# Designing a helical minibinder against a flagellin N-terminal domain-containing protein

The target, a flagellin N-terminal domain-containing protein from sulfur-oxidizing symbionts: MLQISNARVVGIDNEQRLQRQGETLLRMQDLTRNILSDMRNANDSSEGMSRSSVERVIDQMVLLLDAVESEVV

The starting minibinder, 90 residues long: MSSAEEVLEVFEEALEELDSLLEDDLALLRALVELAEEAEDEDEEAAEERIEDERREQADIGYRAAGLIVDIFDAIEELLEEIEDEDEEE

Predicted structure:
Amino acid sequence: MLQISNARVVGIDNEQRLQRQGETLLRMQDLTRNILSDMRNANDSSEGMSRSSVERVIDQMVLLLDAVESEVV
Amino acid sequence: MSSAEEVLEVFEEALEELDSLLEDDLALLRALVELAEEAEDEDEEAAEERIEDERREQADIGYRAAGLIVDIFDAIEELLEEIEDEDEEE
Repeated sequence: MLQISNARVVGIDNEQRLQRQGETLLRMQDLTRNILSDMRNANDSSEGMSRSSVERVIDQMVLLLDAVESEVV
Repeated sequence: MSSAEEVLEVFEEALEELDSLLEDDLALLRALVELAEEAEDEDEEAAEERIEDERREQADIGYRAAGLIVDIFDAIEELLEEIEDEDEEE
């Protein structure tokens, strides 16, 4: 038999908001790790950092910034 | 070490710190989810205060993450300048 709880304190809206935050944070972490991996691979290459590699990093950083802005708002 | 190597080191360190901040934020989010799921018999005022405290810490981590992203964009700008200078010298 379930006990009566004060479910209104944490509400369904809070759970939905926390779920969206989690999805955004996981996307931000994945982008960060992909950028790190790409940067390390480019730096380890015998030719060094190329313009195309830097441009790809910029594209990923723009996606990361957009995710951070959606998190704050 | 070269100017480009110095920028790359700053870039990598900022990204590693950002990854650490995001890991911390995910841990706080897991704690908030557990709190929301386990608030069956808790004092309503105490539970609300704990949730609000964790939300404030989560917001602080978000602002620190944004600052690191700005630092990373500054480093990218310096890398682009190094690449353009090399192209001109040839």

The site is almost entirely helical. It includes hydrophobic target residues such as L18, L25, M39 and M61, alongside polar and charged ones such as Q21, Q29, R40 and R51. The binder meets it with two helices.

Nothing here has been tested in a laboratory: all structures and effects on binding are a model's predictions. Every mutation is in the binder and is made on the running best, initially the starting design.

## Along the first helix

Problem: What happens with L to A at position 18 and D to G at position 25?

Solution: The pair is predicted to weaken binding greatly and is dropped. Binder L18 originally rests against target T32, and binder D25 against target L25; afterward, no reliable pose emerges. Both mutations remove packing surface, and glycine can loosen a helix, so either could be responsible.

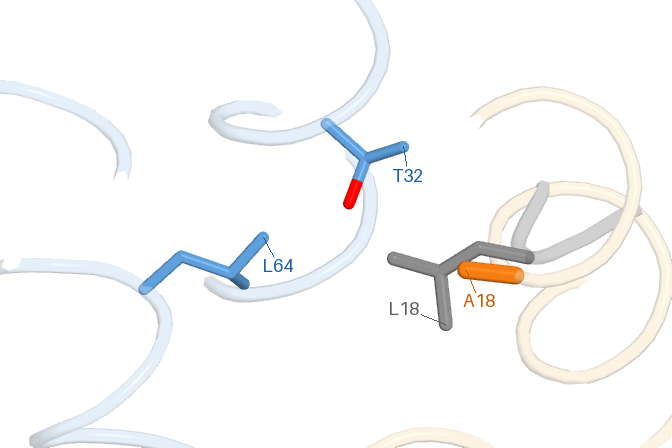
L to A at position 18 near target T32 and L64, with the old side chain gray, the new one orange and target residues blue. Throughout, dashed lines are the polar contacts of just the one model drawn; only those that persist from model to model count as bonds in the text.

Problem: How do F to Y at position 11 and L to H at position 79 fare?

Solution: They score below the running best, which stands. Binder F11 lies against target I35, M39 and V57, while binder L79 only grazes target M39. The variant cannot be placed with confidence. Added polarity may suit this greasy patch poorly.

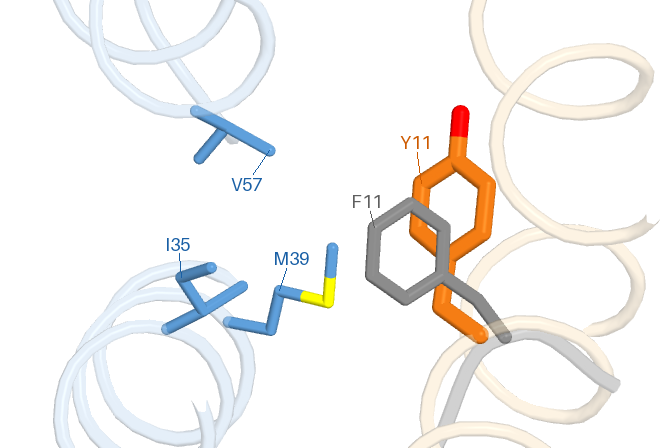
F to Y at position 11, with target I35, M39 and V57.

Problem: What about L to E at position 26 with A to Q at position 36?

Solution: This pair is predicted to boost binding and becomes the running best. Binder position 26 gives up its packing on target L25 and L26, while binder Q36 hydrogen-bonds to the backbone of target G11, which alanine's side chain cannot do. The pose shifts, bringing binder V7 onto target M39. Neither mutation can be credited alone.

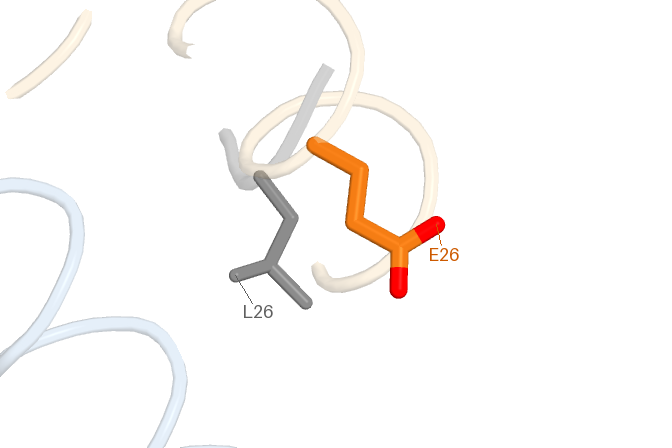
L to E at position 26, with the old binder laid onto the new pose and no target residue close enough to draw.

## Hydrophobic positions on both helices

Problem: What follows from A to I at position 65 and I to D at position 76?

Solution: The variant is far inferior by the score and is discarded. Binder A65 touches target M28, and binder I76 sits against target I58 and M61; the mutant has no dependable pose. Burying a charge among those hydrophobic residues is probably costly, though added bulk at 65 may contribute.

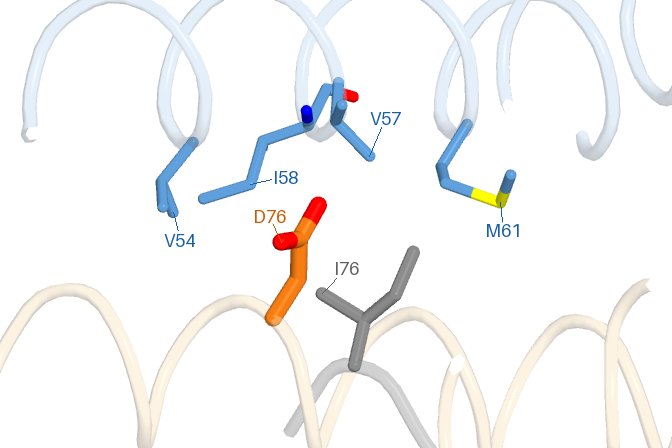
I to D at position 76, with target V54, V57, I58 and M61.

Problem: Does L to M at position 28 make a difference?

Solution: Predicted binding is essentially unchanged, so the running best stays. Methionine, similarly sized and hydrophobic, meets target L18 just as leucine does. The hydrogen bond from binder Q36 to target G11 disappears without evident cost.

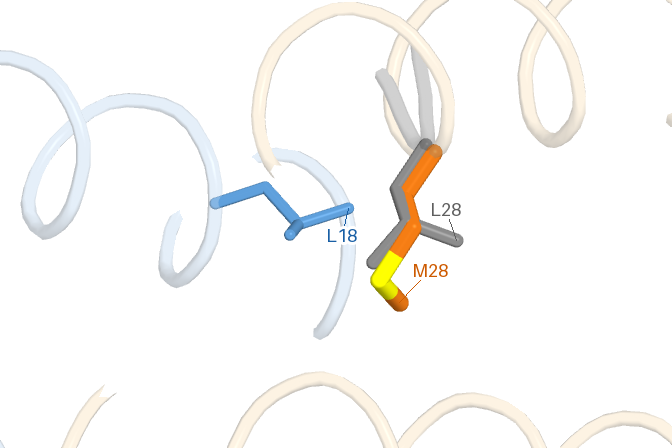
L to M at position 28, with target L18.

Problem: How do L to F at position 8 and A to S at position 65 compare?

Solution: Together they are predicted to diminish binding and are not kept. Binder F8 retains leucine's contacts with target M39, R40 and N43 but loses L36, and binder S65 lets go of target M28. The pose also moves, perhaps to accommodate the ring.

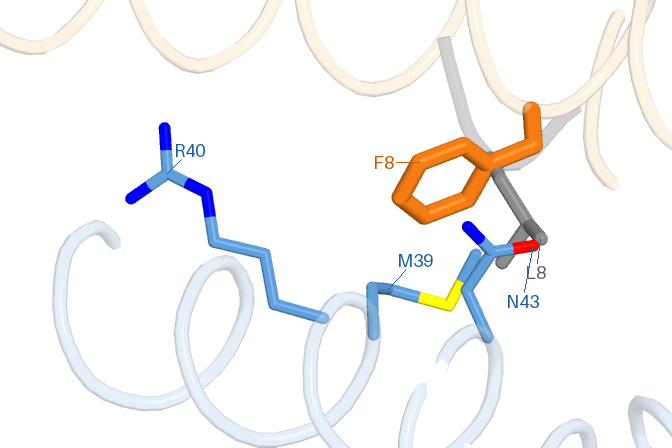
L to F at position 8, with the old binder laid onto the new pose beside target M39, R40 and N43.

Problem: What does L to Q at position 32 do?

Solution: It scores about level with the running best, and leucine is retained. Binder L32 touches target N14 and E15, whereas glutamine keeps only E15. These polar neighbors may have little preference for a hydrophobic partner.

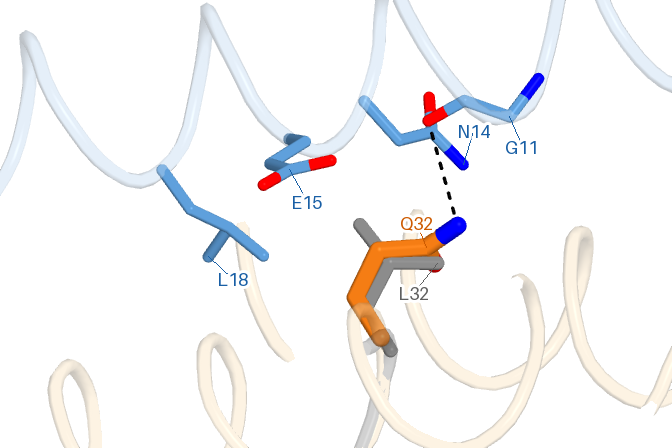
L to Q at position 32, with target G11, N14, E15 and L18.

Problem: What comes of F to L at position 11 and L to P at position 18?

Solution: The combination is inferior by the score and is set aside. Binder L11 still reaches target I35 and L36 but loses phenylalanine's contacts with T32 and M39. Binder P18 merely brushes target M28 and Q29, where leucine packs. Proline also lacks the backbone hydrogen a helix needs, so both mutations are suspects.

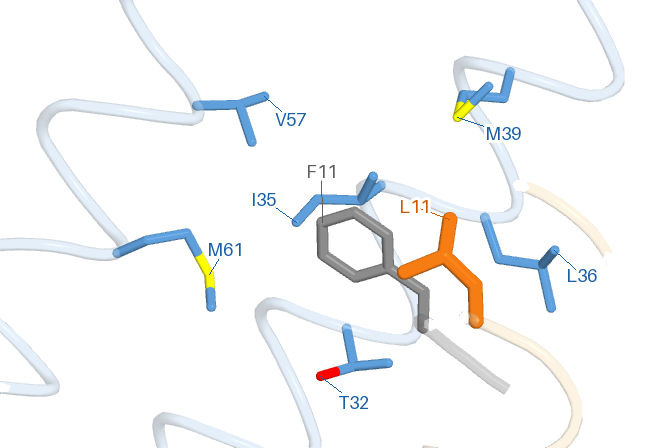
F to L at position 11, with target T32, I35, L36 and M39 among its neighbors.

## The second helix and its surroundings

Problem: What is the effect of F to I at position 73?

Solution: It is predicted to strengthen binding and is carried forward. Binder position 73 moves from target M61 and L65 to M61 and V62. Elsewhere, binder Q58 gains a hydrogen bond to the backbone of target E71. The smaller, branched side chain may let the helix settle better while keeping the patch hydrophobic.

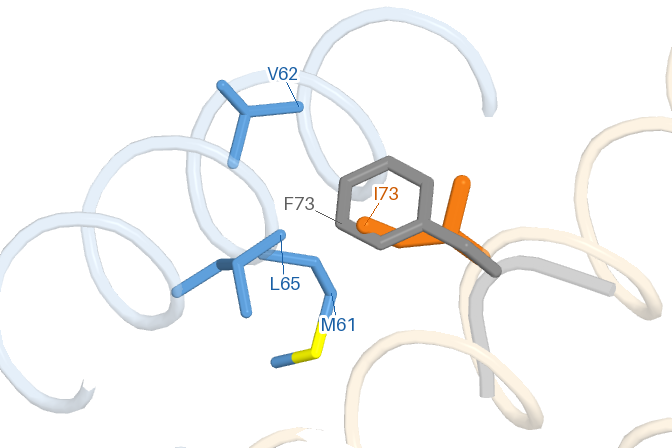
F to I at position 73, with target M61, V62 and L65.

Problem: How does the design respond to L to T at position 28 and I to L at position 76?

Solution: It scores above the running best and replaces it. Binder T28 keeps the contact with target L18. Binder L76 preserves isoleucine's packing on target V57 and I58 and extends to M39 and V54. Leucine's shape plausibly fills this hydrophobic space better, although the mutations are not tested separately.

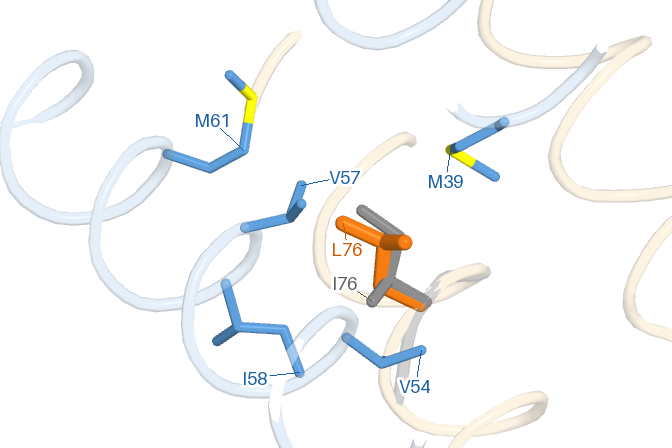
I to L at position 76, with target M39, V54, V57, I58 and M61.

## The middle of the interface and its flanks

Problem: What happens with L to F at position 22 and Y to R at position 63?

Solution: Binding is predicted to weaken sharply, and neither is kept. Binder position 22 trades target L25 for Q29 while staying on target L26. Binder position 63 only skims target V72 with either side chain, so suspicion leans toward the ring at 22.

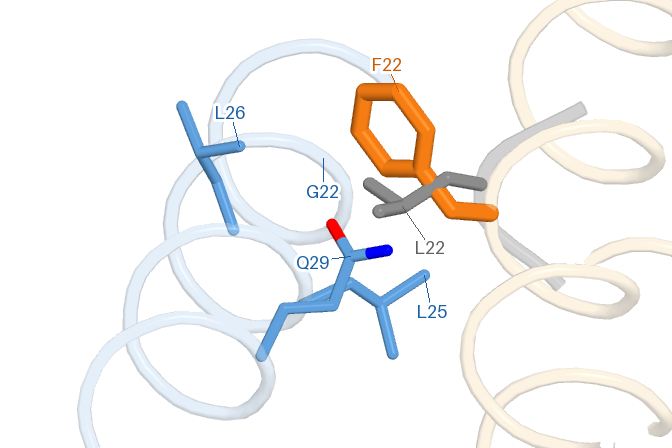
L to F at position 22, with target G22, L25, L26 and Q29.

Problem: What about D to L at position 19 and G to T at position 62?

Solution: This variant scores far below the running best and is dropped. Binder L19 packs against target Q29 and R33 but cannot make aspartate's hydrogen bond to Q29. Binder T62 presses on target V68 and V72, which glycine hardly reaches. The pose shifts, and binder F11 loses target T32 and I35.

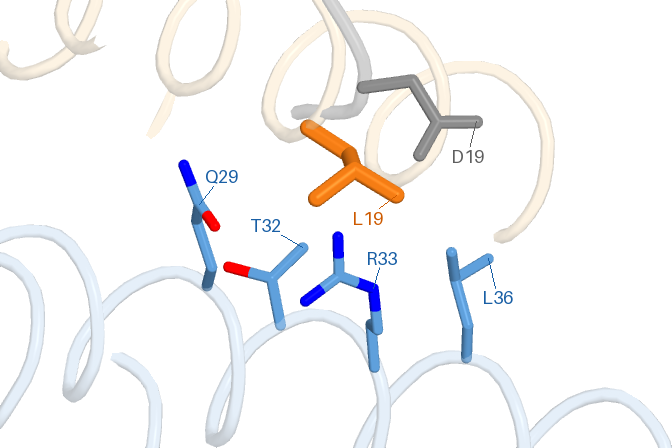
D to L at position 19, with the old binder laid onto the new pose beside target Q29, T32, R33 and L36.

Problem: How does G to T at position 62 fare with I to M at position 83?

Solution: The pair is predicted to diminish binding and is not adopted. Binder T62 again packs on target V68 and V72 and now hydrogen-bonds to target Q21, while binder M83 adds target S50 to the existing R51 contact. However, binder Q58 loses a hydrogen bond to Q21, and binder I51 its backbone bond to target N14. The local gains may disturb this polar network.

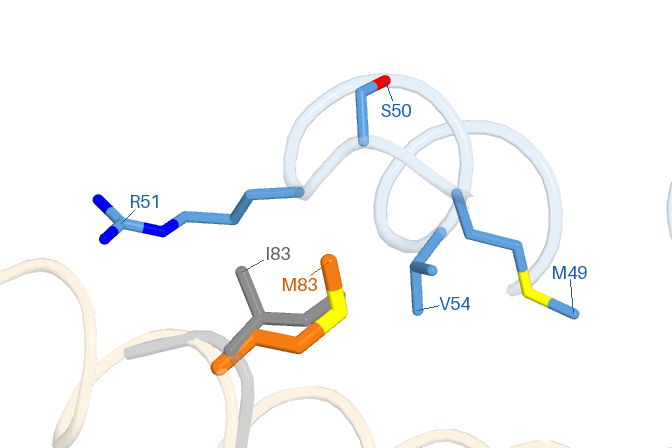
I to M at position 83, with target M49, S50, R51 and V54.

Problem: What results from D to L at position 19 with L to F at position 22?

Solution: The result is much inferior by the score, leaving the running best in place. Binder position 19 exchanges its hydrogen bond to target Q29 for packing on T32 and R33. In a shifted pose, binder F22 leaves target L26 and spreads over L25, M28, Q29, L64 and V68, while binder F11 loses target T32 and L36. Broader contact at one position need not mean a better overall fit.

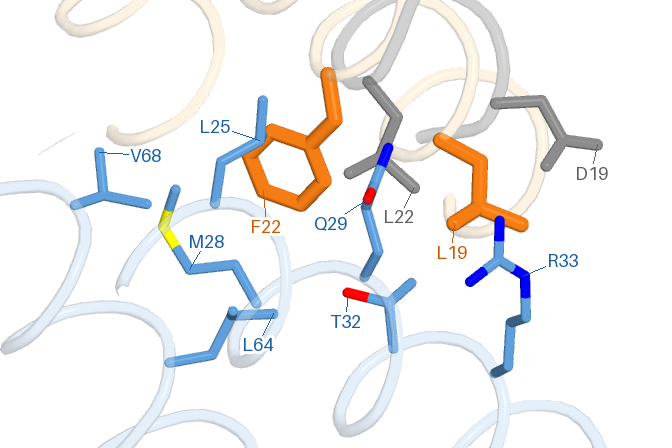
L to F at position 22 and D to L at position 19, with the old binder laid onto the new pose near target L25, M28, Q29, T32 and R33.

Problem: And L to F at position 22 with I to M at position 83?

Solution: These are predicted to weaken binding severely and are discarded. Binder F22 keeps target L26 but loses L25, and binder M83 again reaches target S50 as well as R51. Hydrogen bonds from binder Q58 to target Q21 and E71 are lost.

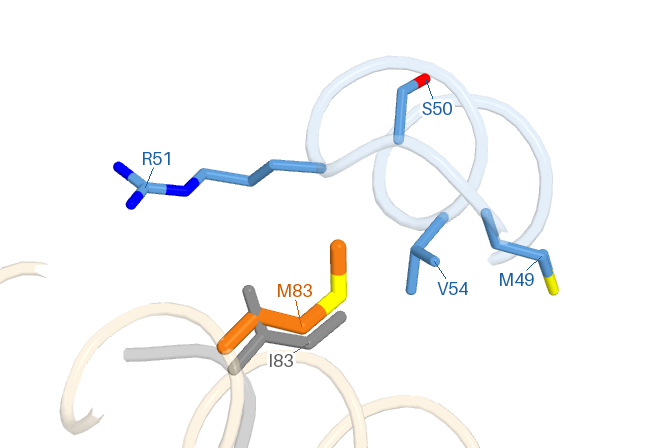
I to M at position 83, beside target M49, S50, R51 and V54.

Problem: What does L to F at position 22 do alone?

Solution: It scores far below the running best, so leucine stays. The ring touches target L26 without L25, and binder I51 loses its contacts with target A7 and N14. This mutation alone could account for the large drops in the pairs containing it. A rigid ring seems to fit here less well than leucine.

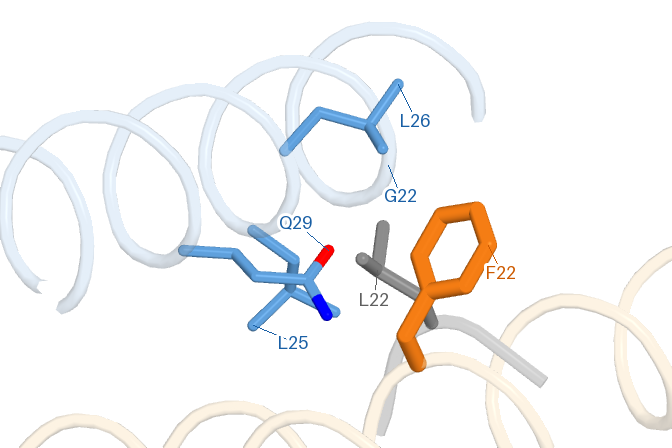
L to F at position 22 alone, with target G22, L25, L26 and Q29.

## Around the two helices

Problem: Does A to G at position 27 matter?

Solution: It is predicted to diminish binding and is not kept. Neither residue has a stable target contact, so direct packing does not explain the result. Glycine may make the helix less steady; farther away, binder I51 loses target A7, V10 and N14.

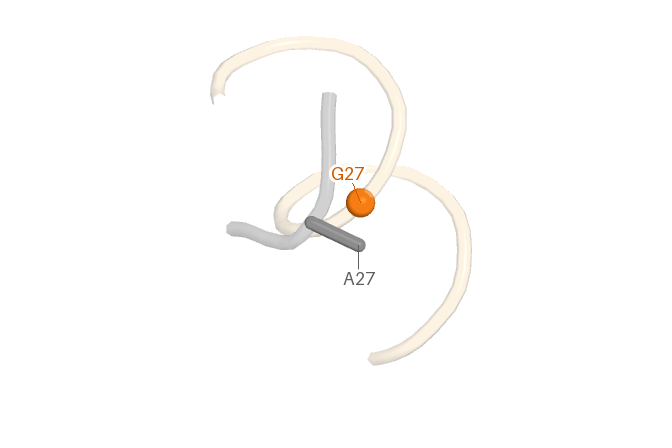
A to G at position 27, with no target residue close enough to draw.

Problem: What is the outcome of F to W at position 11?

Solution: Tryptophan is far inferior by the score, and phenylalanine remains. Binder W11 keeps target T32, I35, L36 and M39, adds V57 and M61, and hydrogen-bonds to the T32 backbone. These gains do not explain the drop. The larger ring may displace its neighbors, since binder L15 loses target T32.

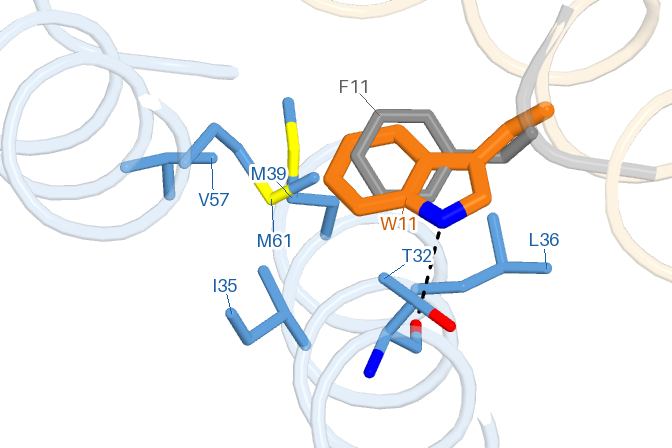
F to W at position 11, with target T32, I35, L36, M39, V57 and M61.

Problem: How do Q to Y at position 58 and A to F at position 65 perform?

Solution: They are predicted to weaken binding greatly and are dropped. Binder Y58 keeps its packing on target L18 and Q21 and the backbone bond to Q21, but loses glutamine's side-chain hydrogen bonds to Q21 and the E71 backbone. Binder F65 fills in against target L25, M28 and V68, which alanine scarcely touches. Lost bonds, crowding or both could be the cause.

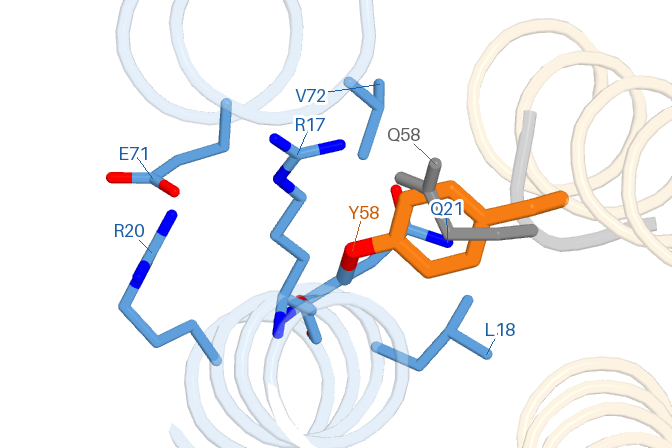
Q to Y at position 58, with target L18, Q21 and E71 among its neighbors.

## The interface as a whole

The best design overall scores far above the start and has a confidently predicted interface. It carries L to E at position 26, L to T at position 28, A to Q at position 36, F to I at position 73 and I to L at position 76.

Its sequence: MSSAEEVLEVFEEALEELDSLLEDDEATLRALVELQEEAEDEDEEAAEERIEDERREQADIGYRAAGLIVDIIDALEELLEEIEDEDEEE

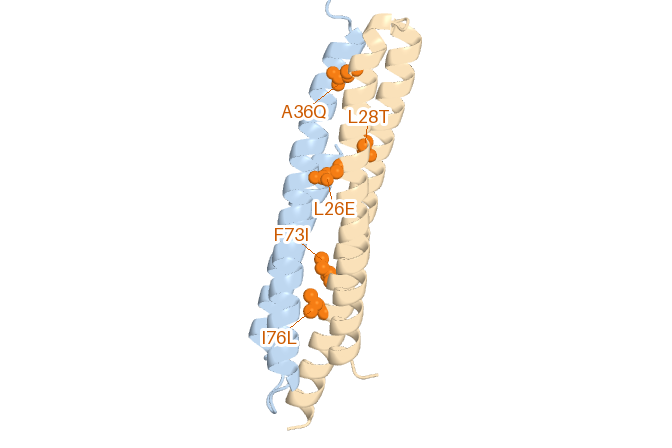
The final complex, with the target pale blue, the binder pale orange and side chains that differ from the start as orange spheres.

The predictions favor well-sized hydrophobic side chains along both helices. On the first, binder L8 and F11 cover the patch around target L36 and M39, while binder L18 and L22 meet target L25 and its neighbors. On the second, binder I69, I73 and L76 follow the hydrophobic stripe from target V54 to V68. Isoleucine is preferred to phenylalanine at 73.

The favored design also has polar partners for polar target residues: binder D19 with target Q29, binder Q58 with target Q21 and the E71 backbone, and binder Q36 with target E15. Binder E12 and E84 form salt bridges with target R40 and R51. Binder positions 28 and 32 appear more tolerant.

The predictions argue most directly against phenylalanine at binder position 22, tryptophan at 11 and glycine at 27. Paired trials also suggest avoiding a charge at 76 and the loss of hydrogen-bonding side chains at 19 and 58, and they support keeping leucine at 18, glycine at 62 and alanine at 65.